A tyrosine on a β-strand marks one edge of this site on orotate phosphoribosyltransferase from a Crocinitomicaceae bacterium. Beside it, a hydrophobic surface stretches to the target's helices, bordered by polar and charged residues. The binder is a 72-residue helical minibinder that lays its first helix across this surface. All structures and binding effects here are computer predictions, not measurements.

Target sequence: MTEITSNKAQVNAPINEVFIFLTDMNNYELLLPKDNISQFKASDDSFSCKIENTYTISLKNNGTQSNTDISLISNNDSPLRFTLDVKLEETDNNSTSVQLFCHADLNPFLKMMAMKPLQNLFNYMANRLEKVFPDN

Starting binder: DNRLAFFLIVFGFSAAIRELAKDSDPSKEELLEEMKELLEELKELLKEGENEEEFEKKAEEAQELIEEYENN

The predicted pose of the binder on its target:
């Protein structure tokens, strides 16, 4: 099991607002690199999109703990099993620290190739979350 | 056999290049263009779907270019 983490995002919003935002599957479209995805769709507990107009990826809710944890897991039919866990920590009344943790079952060769690229993706997502809640 | 992982790798390189381009250093513009060109080559290999060895070689090269950009 390989762990890939993002940098910590400092989000200018109270933890409950950030948590509510991240429990709405529609909002993950705002966190992904728009030039590289298409056909984003969301339901109450899942979302999907195509990467590079070719490969459909789908994530579903894997459990939450209010206001600190949201877990997403790859679709049951996915050839790659992975989870994406979002950890929230209140830094003050109007500020929240958020970090992404991905756990994926990669063979050693793919682990070597995928670690940095996937870290780049999760850092992008964390940075996007900061921008959804801009400075006052 | 693990095509999703290859798509995620391309996704990650694209995200990295997009972030570097936002605050790009003009003295590194040629390096940034090399990274973009290599990304397009990786995307083409994914569309063909058959040459994992070439994909792996170019993915490693792309990672080296990103590290060079970040370390200079």

Substitutions are always in the binder, and the residues they contact belong to the target.

## Step 1: Ala16→Met and Phe55→Ala

Ala16, in helix 1, rests against target Asn120, while Phe55, in helix 3, has no lasting target contact. With both replaced, predicted affinity is essentially unchanged. Met16 adds Lys116, but binder Ser14 and Ala15 lose contacts, perhaps cancelling the gain. The starting design stays.

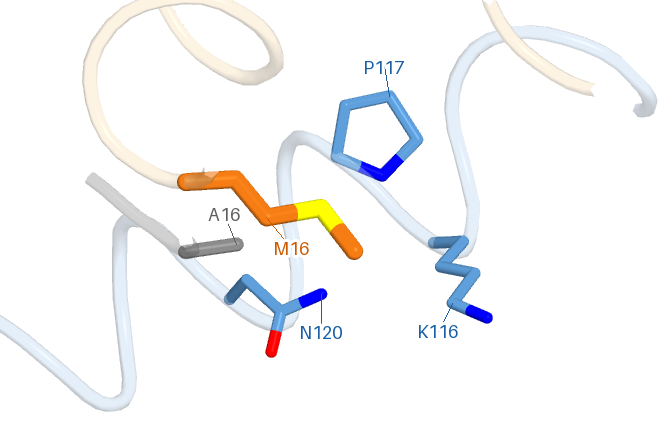
Ala16→Met near Lys116, Pro117 and Asn120, with the old side chain gray, the new one orange and target residues blue. Throughout, dashed lines are the polar contacts of just the one model drawn; the text counts only contacts that most of the models share.

## Step 2: Leu8→Phe and Arg18→His

In helix 1, Leu8 touches target Leu118, and Arg18 meets Tyr124 and forms a salt bridge with Asp35. The calculation shows no real preference, and neither substitution is kept. Phe8 adds Ile57, while His18 trades the salt bridge for a hydrogen bond.

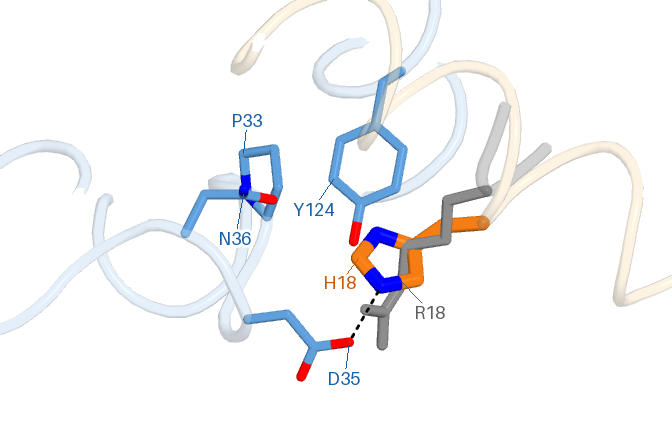
Arg18→His beside target Asp35, Asn36 and Tyr124.

## Step 3: Ile9→Leu

Ile9, in helix 1, lies against target Met113, Ala114 and Pro117. Predicted affinity decreases with leucine. The variant cannot be placed reliably, so contacts offer no explanation, though isoleucine's β-branched shape may fit this patch better.

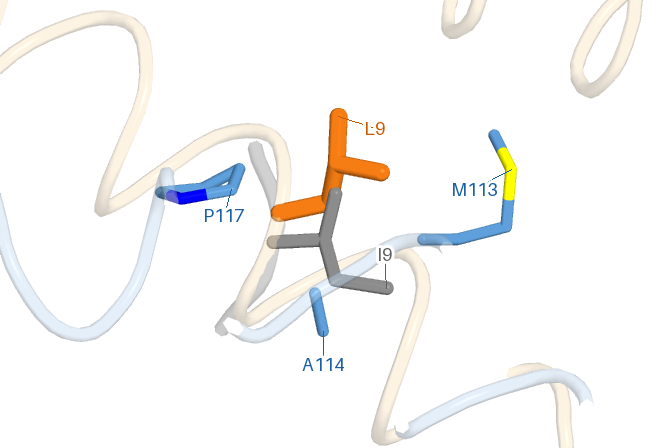
Ile9→Leu with target Met113, Ala114 and Pro117.

## Step 4: Leu8→Val

Leu8, the partner of target Leu118, is shortened. The modelled interaction holds about level, and leucine stays. Valine still reaches Leu118, suggesting that a smaller aliphatic side chain can do the same job.

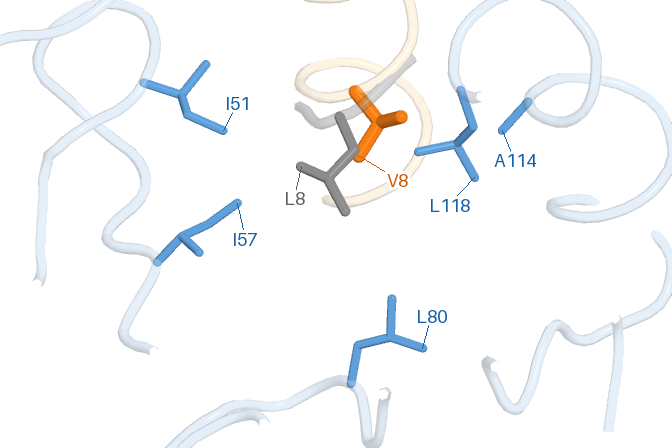
Leu8→Val among target Ile51, Ile57 and Leu118.

## Step 5: Ala16→Asn

A polar amide replaces the methyl group resting on target Asn120. The calculation disfavors it. No dependable binding geometry emerges, but asparagine forms helices less readily than alanine or methionine and may unsettle helix 1.

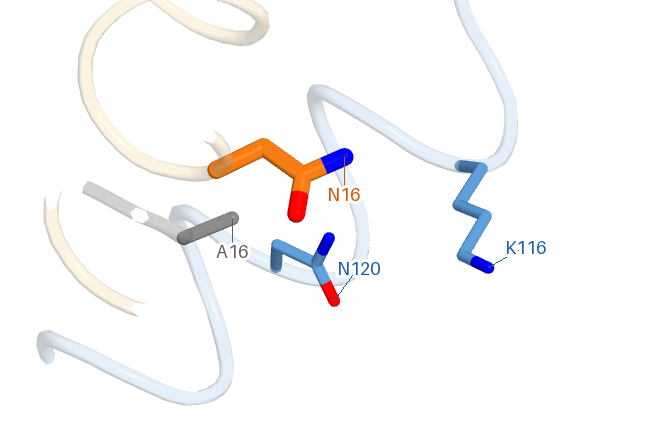
Ala16→Asn near target Lys116 and Asn120.

## Step 6: Phe11→Ile

Phe11, midway along helix 1, touches target Pro33, Asn36, Ile37, Ile51 and Leu121. With isoleucine, predicted affinity increases, making this the best design so far. Ile11 keeps all these partners except Ile37, and binder Leu4 gains Ile57. A smaller hydrophobic group may let the helix seat more comfortably.

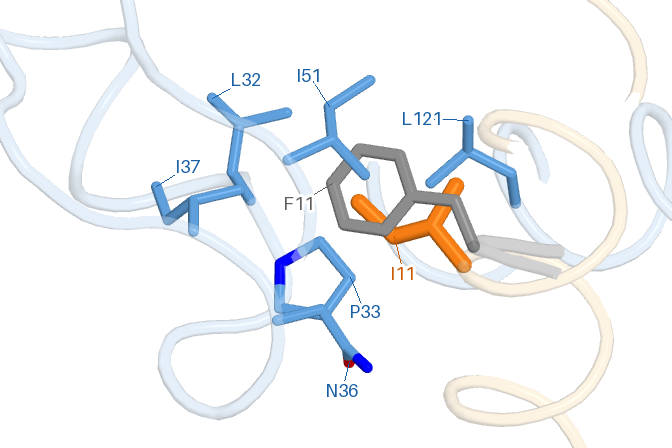
Phe11→Ile among target Pro33, Asn36, Ile37, Ile51 and Leu121.

## Step 7: Phe7→Ala

One turn earlier, Phe7 covers target Ile51, Glu52, Thr54 and Tyr55. The modelled interaction gets much stronger without the ring, and alanine is carried forward. Ala7 only grazes Ile51, Glu52 and Thr54, while binder Asn2 and Ala5 gain target Phe109. Despite its contacts, the ring may have crowded the strand edge and hindered the rest of the helix.

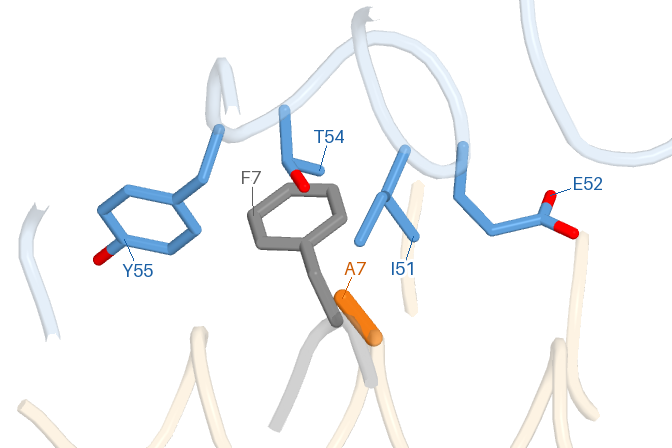
Phe7→Ala beside target Ile51, Glu52, Thr54 and Tyr55.

## Step 8: Leu8→Phe

Leu8 now touches target Ala114 and Leu118. Phenylalanine, tried alone this time, is disfavored by the calculation. It retains Leu118 and reaches Ile57 and Leu80 but loses Ala114. The contrast with step 2 may reflect less room after the changes at binder positions 7 and 11, although His18 complicates that comparison.

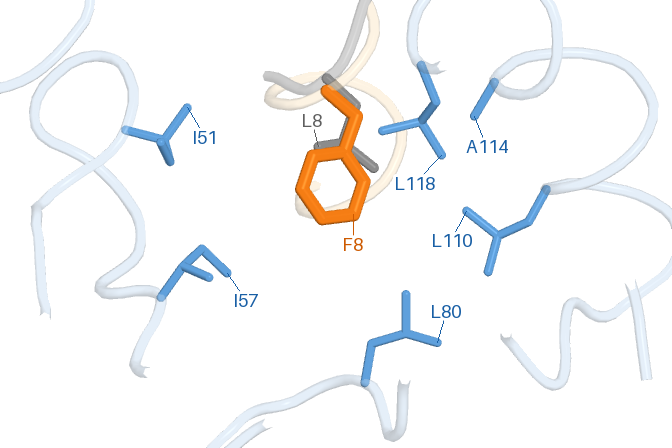
Leu8→Phe among target Ile57, Leu80, Ala114 and Leu118.

## Step 9: Leu8→Asp and Gln63→Glu

Leu8 sits against target Ala114 and Leu118, and Gln63, in helix 3, against Lys116. Predicted affinity decreases sharply with the two acids, and no trustworthy placement is found. Burying a charge at position 8 is the likelier cause, but the pair does not isolate it.

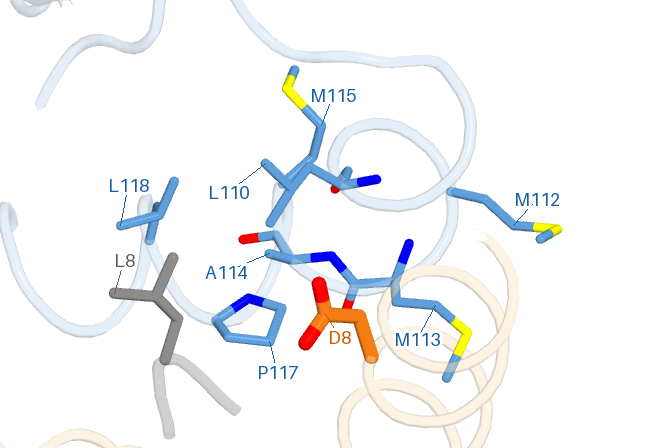
Leu8→Asp, overlaid on the earlier design's pose, near target Ala114 and Leu118.

## Step 10: Arg3→Gln and Leu4→Ala

Both residues, early in helix 1, touch target Tyr55, and Leu4 also meets Pro79 and Leu110. The modelled interaction gets weaker. Gln3 merely brushes Thr54, and Ala4 retains only Tyr55. Lost hydrophobic coverage is a plausible cause, with either substitution possibly contributing.

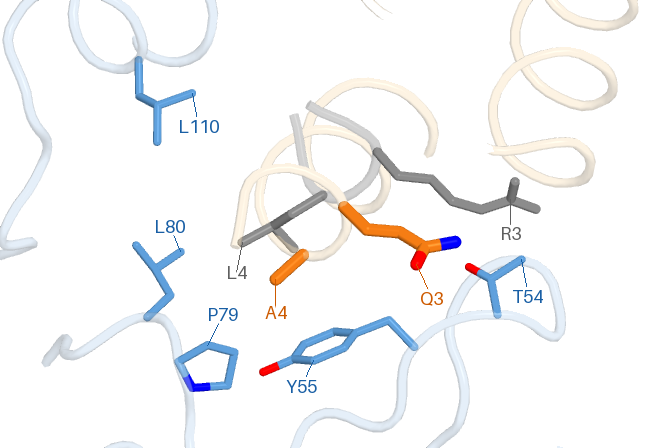
Arg3→Gln and Leu4→Ala near target Thr54, Tyr55, Pro79 and Leu110.

## Step 11: Ala15→Val and Leu46→Ile

Ala15, in helix 1, contacts target Leu121 and Tyr124, while Leu46, in helix 2, contacts Glu52 and Thr54. The pair is favored by the calculation and gives the best design so far. The binder shifts: Val15 meets Pro33 and Tyr124, and Ile46 touches Glu52 and makes a backbone hydrogen bond to Tyr55. Either a snugger hydrophobic fit or the new bond could account for the gain.

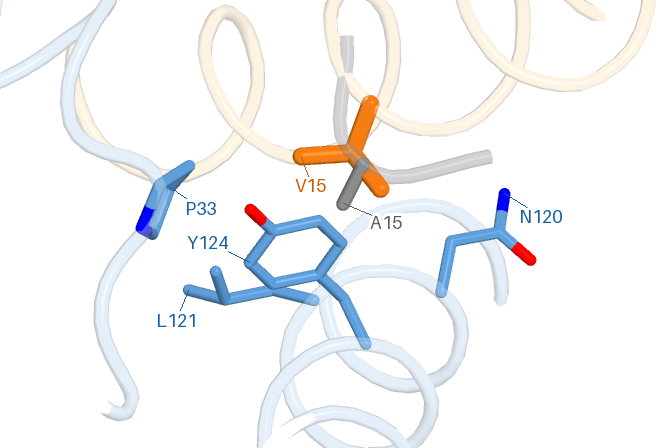
Ala15→Val near target Pro33, Leu121 and Tyr124.

## Step 12: Phe6→Arg and Ala7→Phe

In helix 1, Phe6 lies on target Leu110 and Met113, and Ala7 on Ile51 and Tyr55. Predicted affinity decreases. Arg6 hardly reaches Leu110, while Phe7 recovers its original partners. This agrees with step 7, though exchanging a hydrophobic ring for a charge at position 6 may also cost.

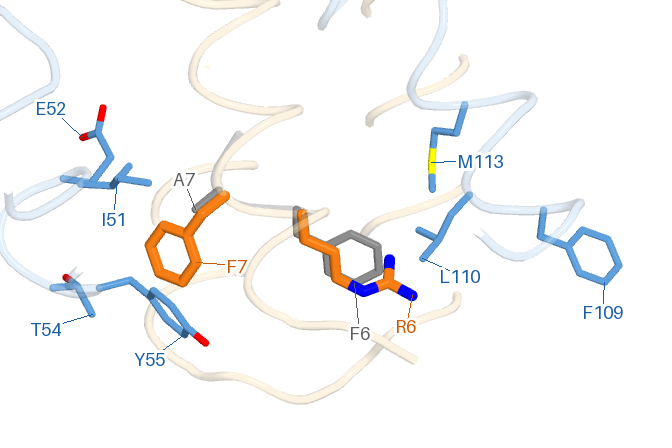
Phe6→Arg and Ala7→Phe with target Ile51, Tyr55, Leu110 and Met113.

## Step 13: Lys43→Arg

Lys43, in helix 2, leans on target Glu52. Arginine leaves predicted affinity about where it was and is not adopted. It forms a salt bridge with Glu52, but binder Ile46 loses its backbone hydrogen bond, possibly an even trade.

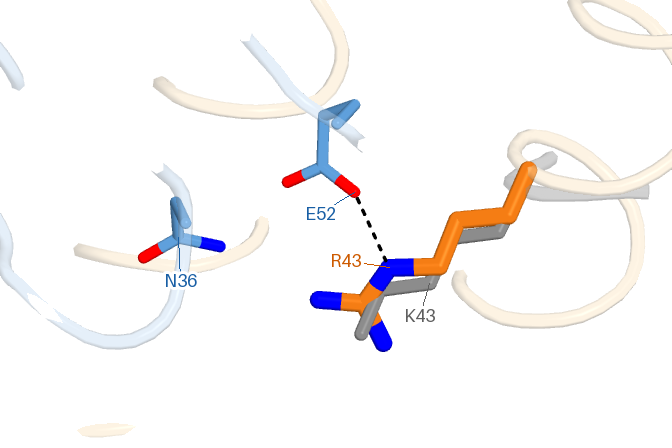
Lys43→Arg near target Asn36 and Glu52.

## Step 14: Ala7→Ser and Leu8→Tyr

Ala7 contacts target Ile51 and Tyr55, and Leu8 now contacts Ile51 and Ile57. The calculation strongly disfavors this pair. Ser7 keeps the same neighbors, while Tyr8 extends to Leu80 and Phe82. Added bulk and hydroxyl groups in nonpolar surroundings probably outweigh the extra contacts.

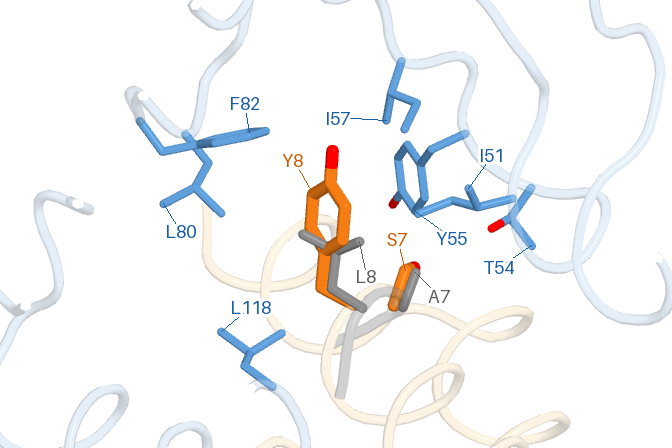
Ala7→Ser and Leu8→Tyr among target Ile51, Tyr55, Ile57, Leu80 and Phe82.

## Step 15: Leu8→Phe and Gln63→Tyr

Rings replace Leu8, against target Ile51 and Ile57, and Gln63, against Lys116. The modelled interaction gets far weaker. Tyr63 keeps Lys116 and Phe8 adds Leu80, Phe82 and Leu118, yet binder Ile9 loses Pro117, and binder Phe55 and Ala59 lose Met113. Phe8 may lever the binder off that target helix, though Tyr63 could share responsibility.

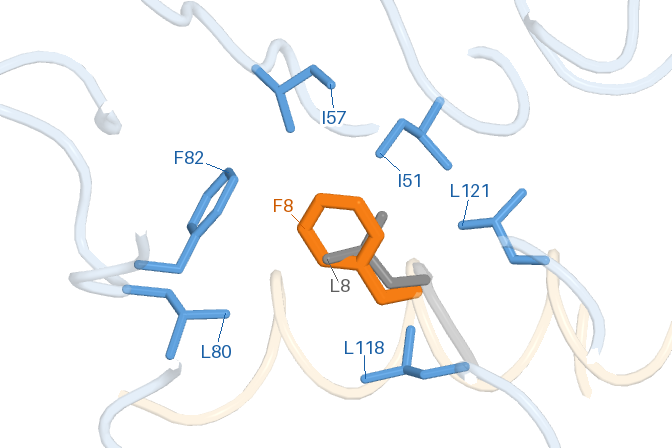
Leu8→Phe among target Ile51, Ile57, Leu80, Phe82 and Leu118.

## Step 16: Phe6→Val and Ser14→Thr

Phe6 covers target Leu110 and Met113, and Ser14, further along helix 1, hydrogen-bonds to Asn36. A large decrease in predicted affinity follows. Val6 only skims Leu110, and Thr14 brushes Asn36 and Glu52 without the bond. Both losses may matter, as may the poorer helix-forming tendency of β-branched residues.

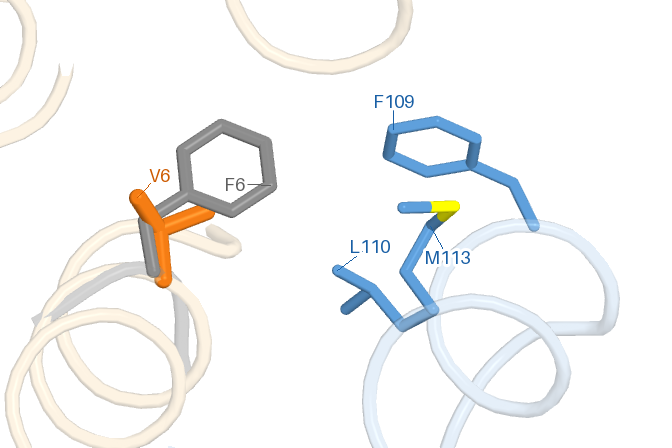
Phe6→Val beside target Phe109, Leu110 and Met113.

## Step 17: Phe55→Tyr

Binder Phe55 now rests on target Met113. The calculation is largely indifferent to tyrosine, so phenylalanine stays. The ring still meets Met113, and the hydroxyl appears to add nothing.

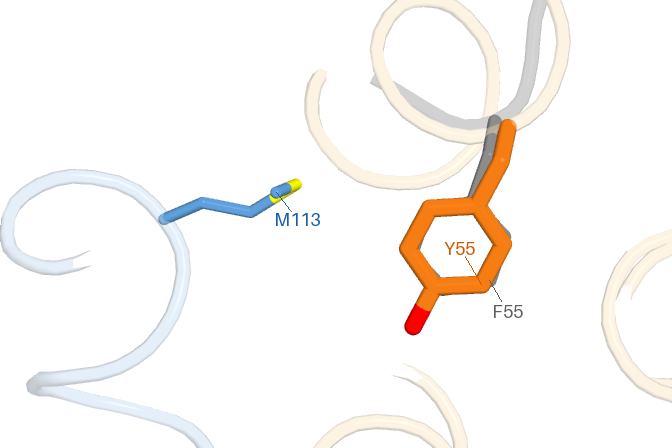
Binder Phe55→Tyr beside target Met113.

## Step 18: Glu52→Arg

The binder's own Glu52, in helix 3, makes no persistent target contact. Reversing its charge scarcely alters the modelled interaction, and glutamate stays. Arginine finds no partner either, presumably because it lies outside the interface.

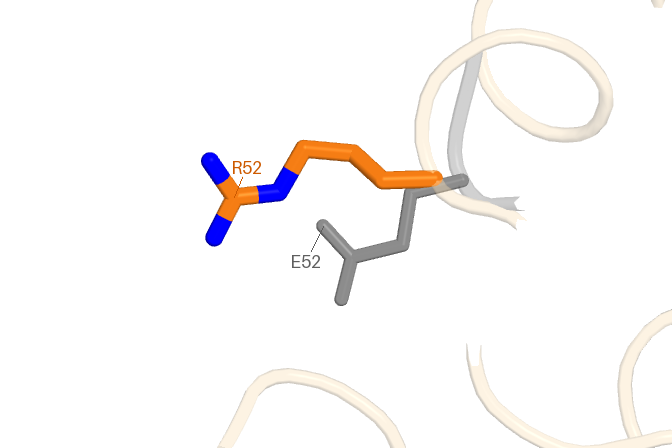
Binder Glu52→Arg, with no target residue close enough to draw.

## Step 19: Ser14→His and Ala16→Ser

Ser14 hydrogen-bonds to target Asn36, and Ala16 touches Asn120. The pair is disfavored by the calculation. His14 hydrogen-bonds to Asn36 and Glu52, and Ser16 to Asn120, but binder Ile9 loses Pro117 and binder Ile11 loses Leu121. The new polar bonds apparently fail to repay the lost hydrophobic packing.

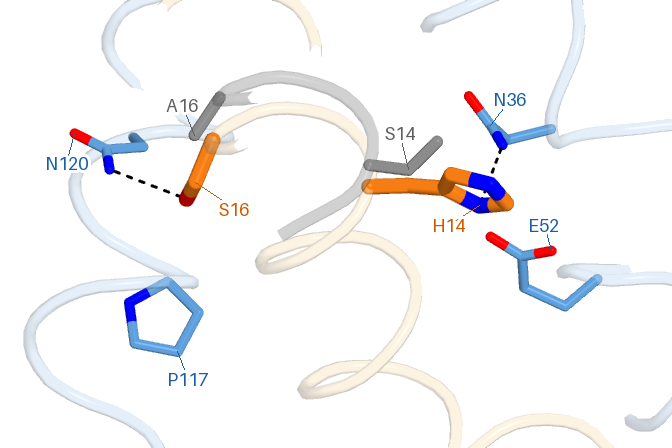
Ser14→His and Ala16→Ser near target Asn36, Glu52 and Asn120.

## The resulting design

The overall best design comes from step 11 and carries Phe7→Ala, Phe11→Ile, Ala15→Val and Leu46→Ile. Its predicted affinity is far higher than that of the start, and its interface is modelled with confidence.

Final binder: DNRLAFALIVIGFSVAIRELAKDSDPSKEELLEEMKELLEELKELIKEGENEEEFEKKAEEAQELIEEYENN

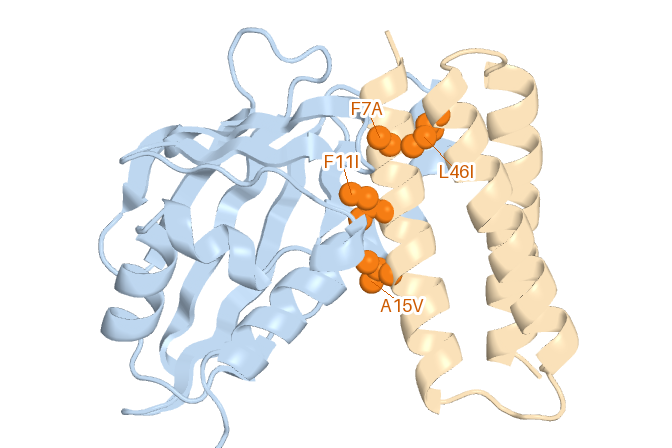
The final complex, with the target pale blue, the binder pale orange and side chains that differ from the start as orange spheres.

## What this target wants

The predictions favor an interface carried by binder helix 1, with hydrophobic side chains sized to fit. The clearest preferences are alanine over phenylalanine at position 7, facing target Ile51 and Tyr55, and isoleucine over phenylalanine at 11, facing Pro33 and Leu121. Position 9 prefers isoleucine to leucine. Position 8 suits leucine, with valine tolerated in the starting design.

Paired substitutions suggest, less firmly, keeping binder Arg3 and Leu4, the Phe6 ring on target Leu110 and Met113, and the Ser14 hydrogen bond to target Asn36. Binder Val15 and Ile46 are favored together, and helix 3 adds contacts with target Met113 and Lys116.

The calculations argue against rings at binder positions 7, 8 and 11, asparagine at 16 and, probably, a charge at 8. Extra contacts or hydrogen bonds bring no predicted benefit when they come at the expense of the helix's overall fit.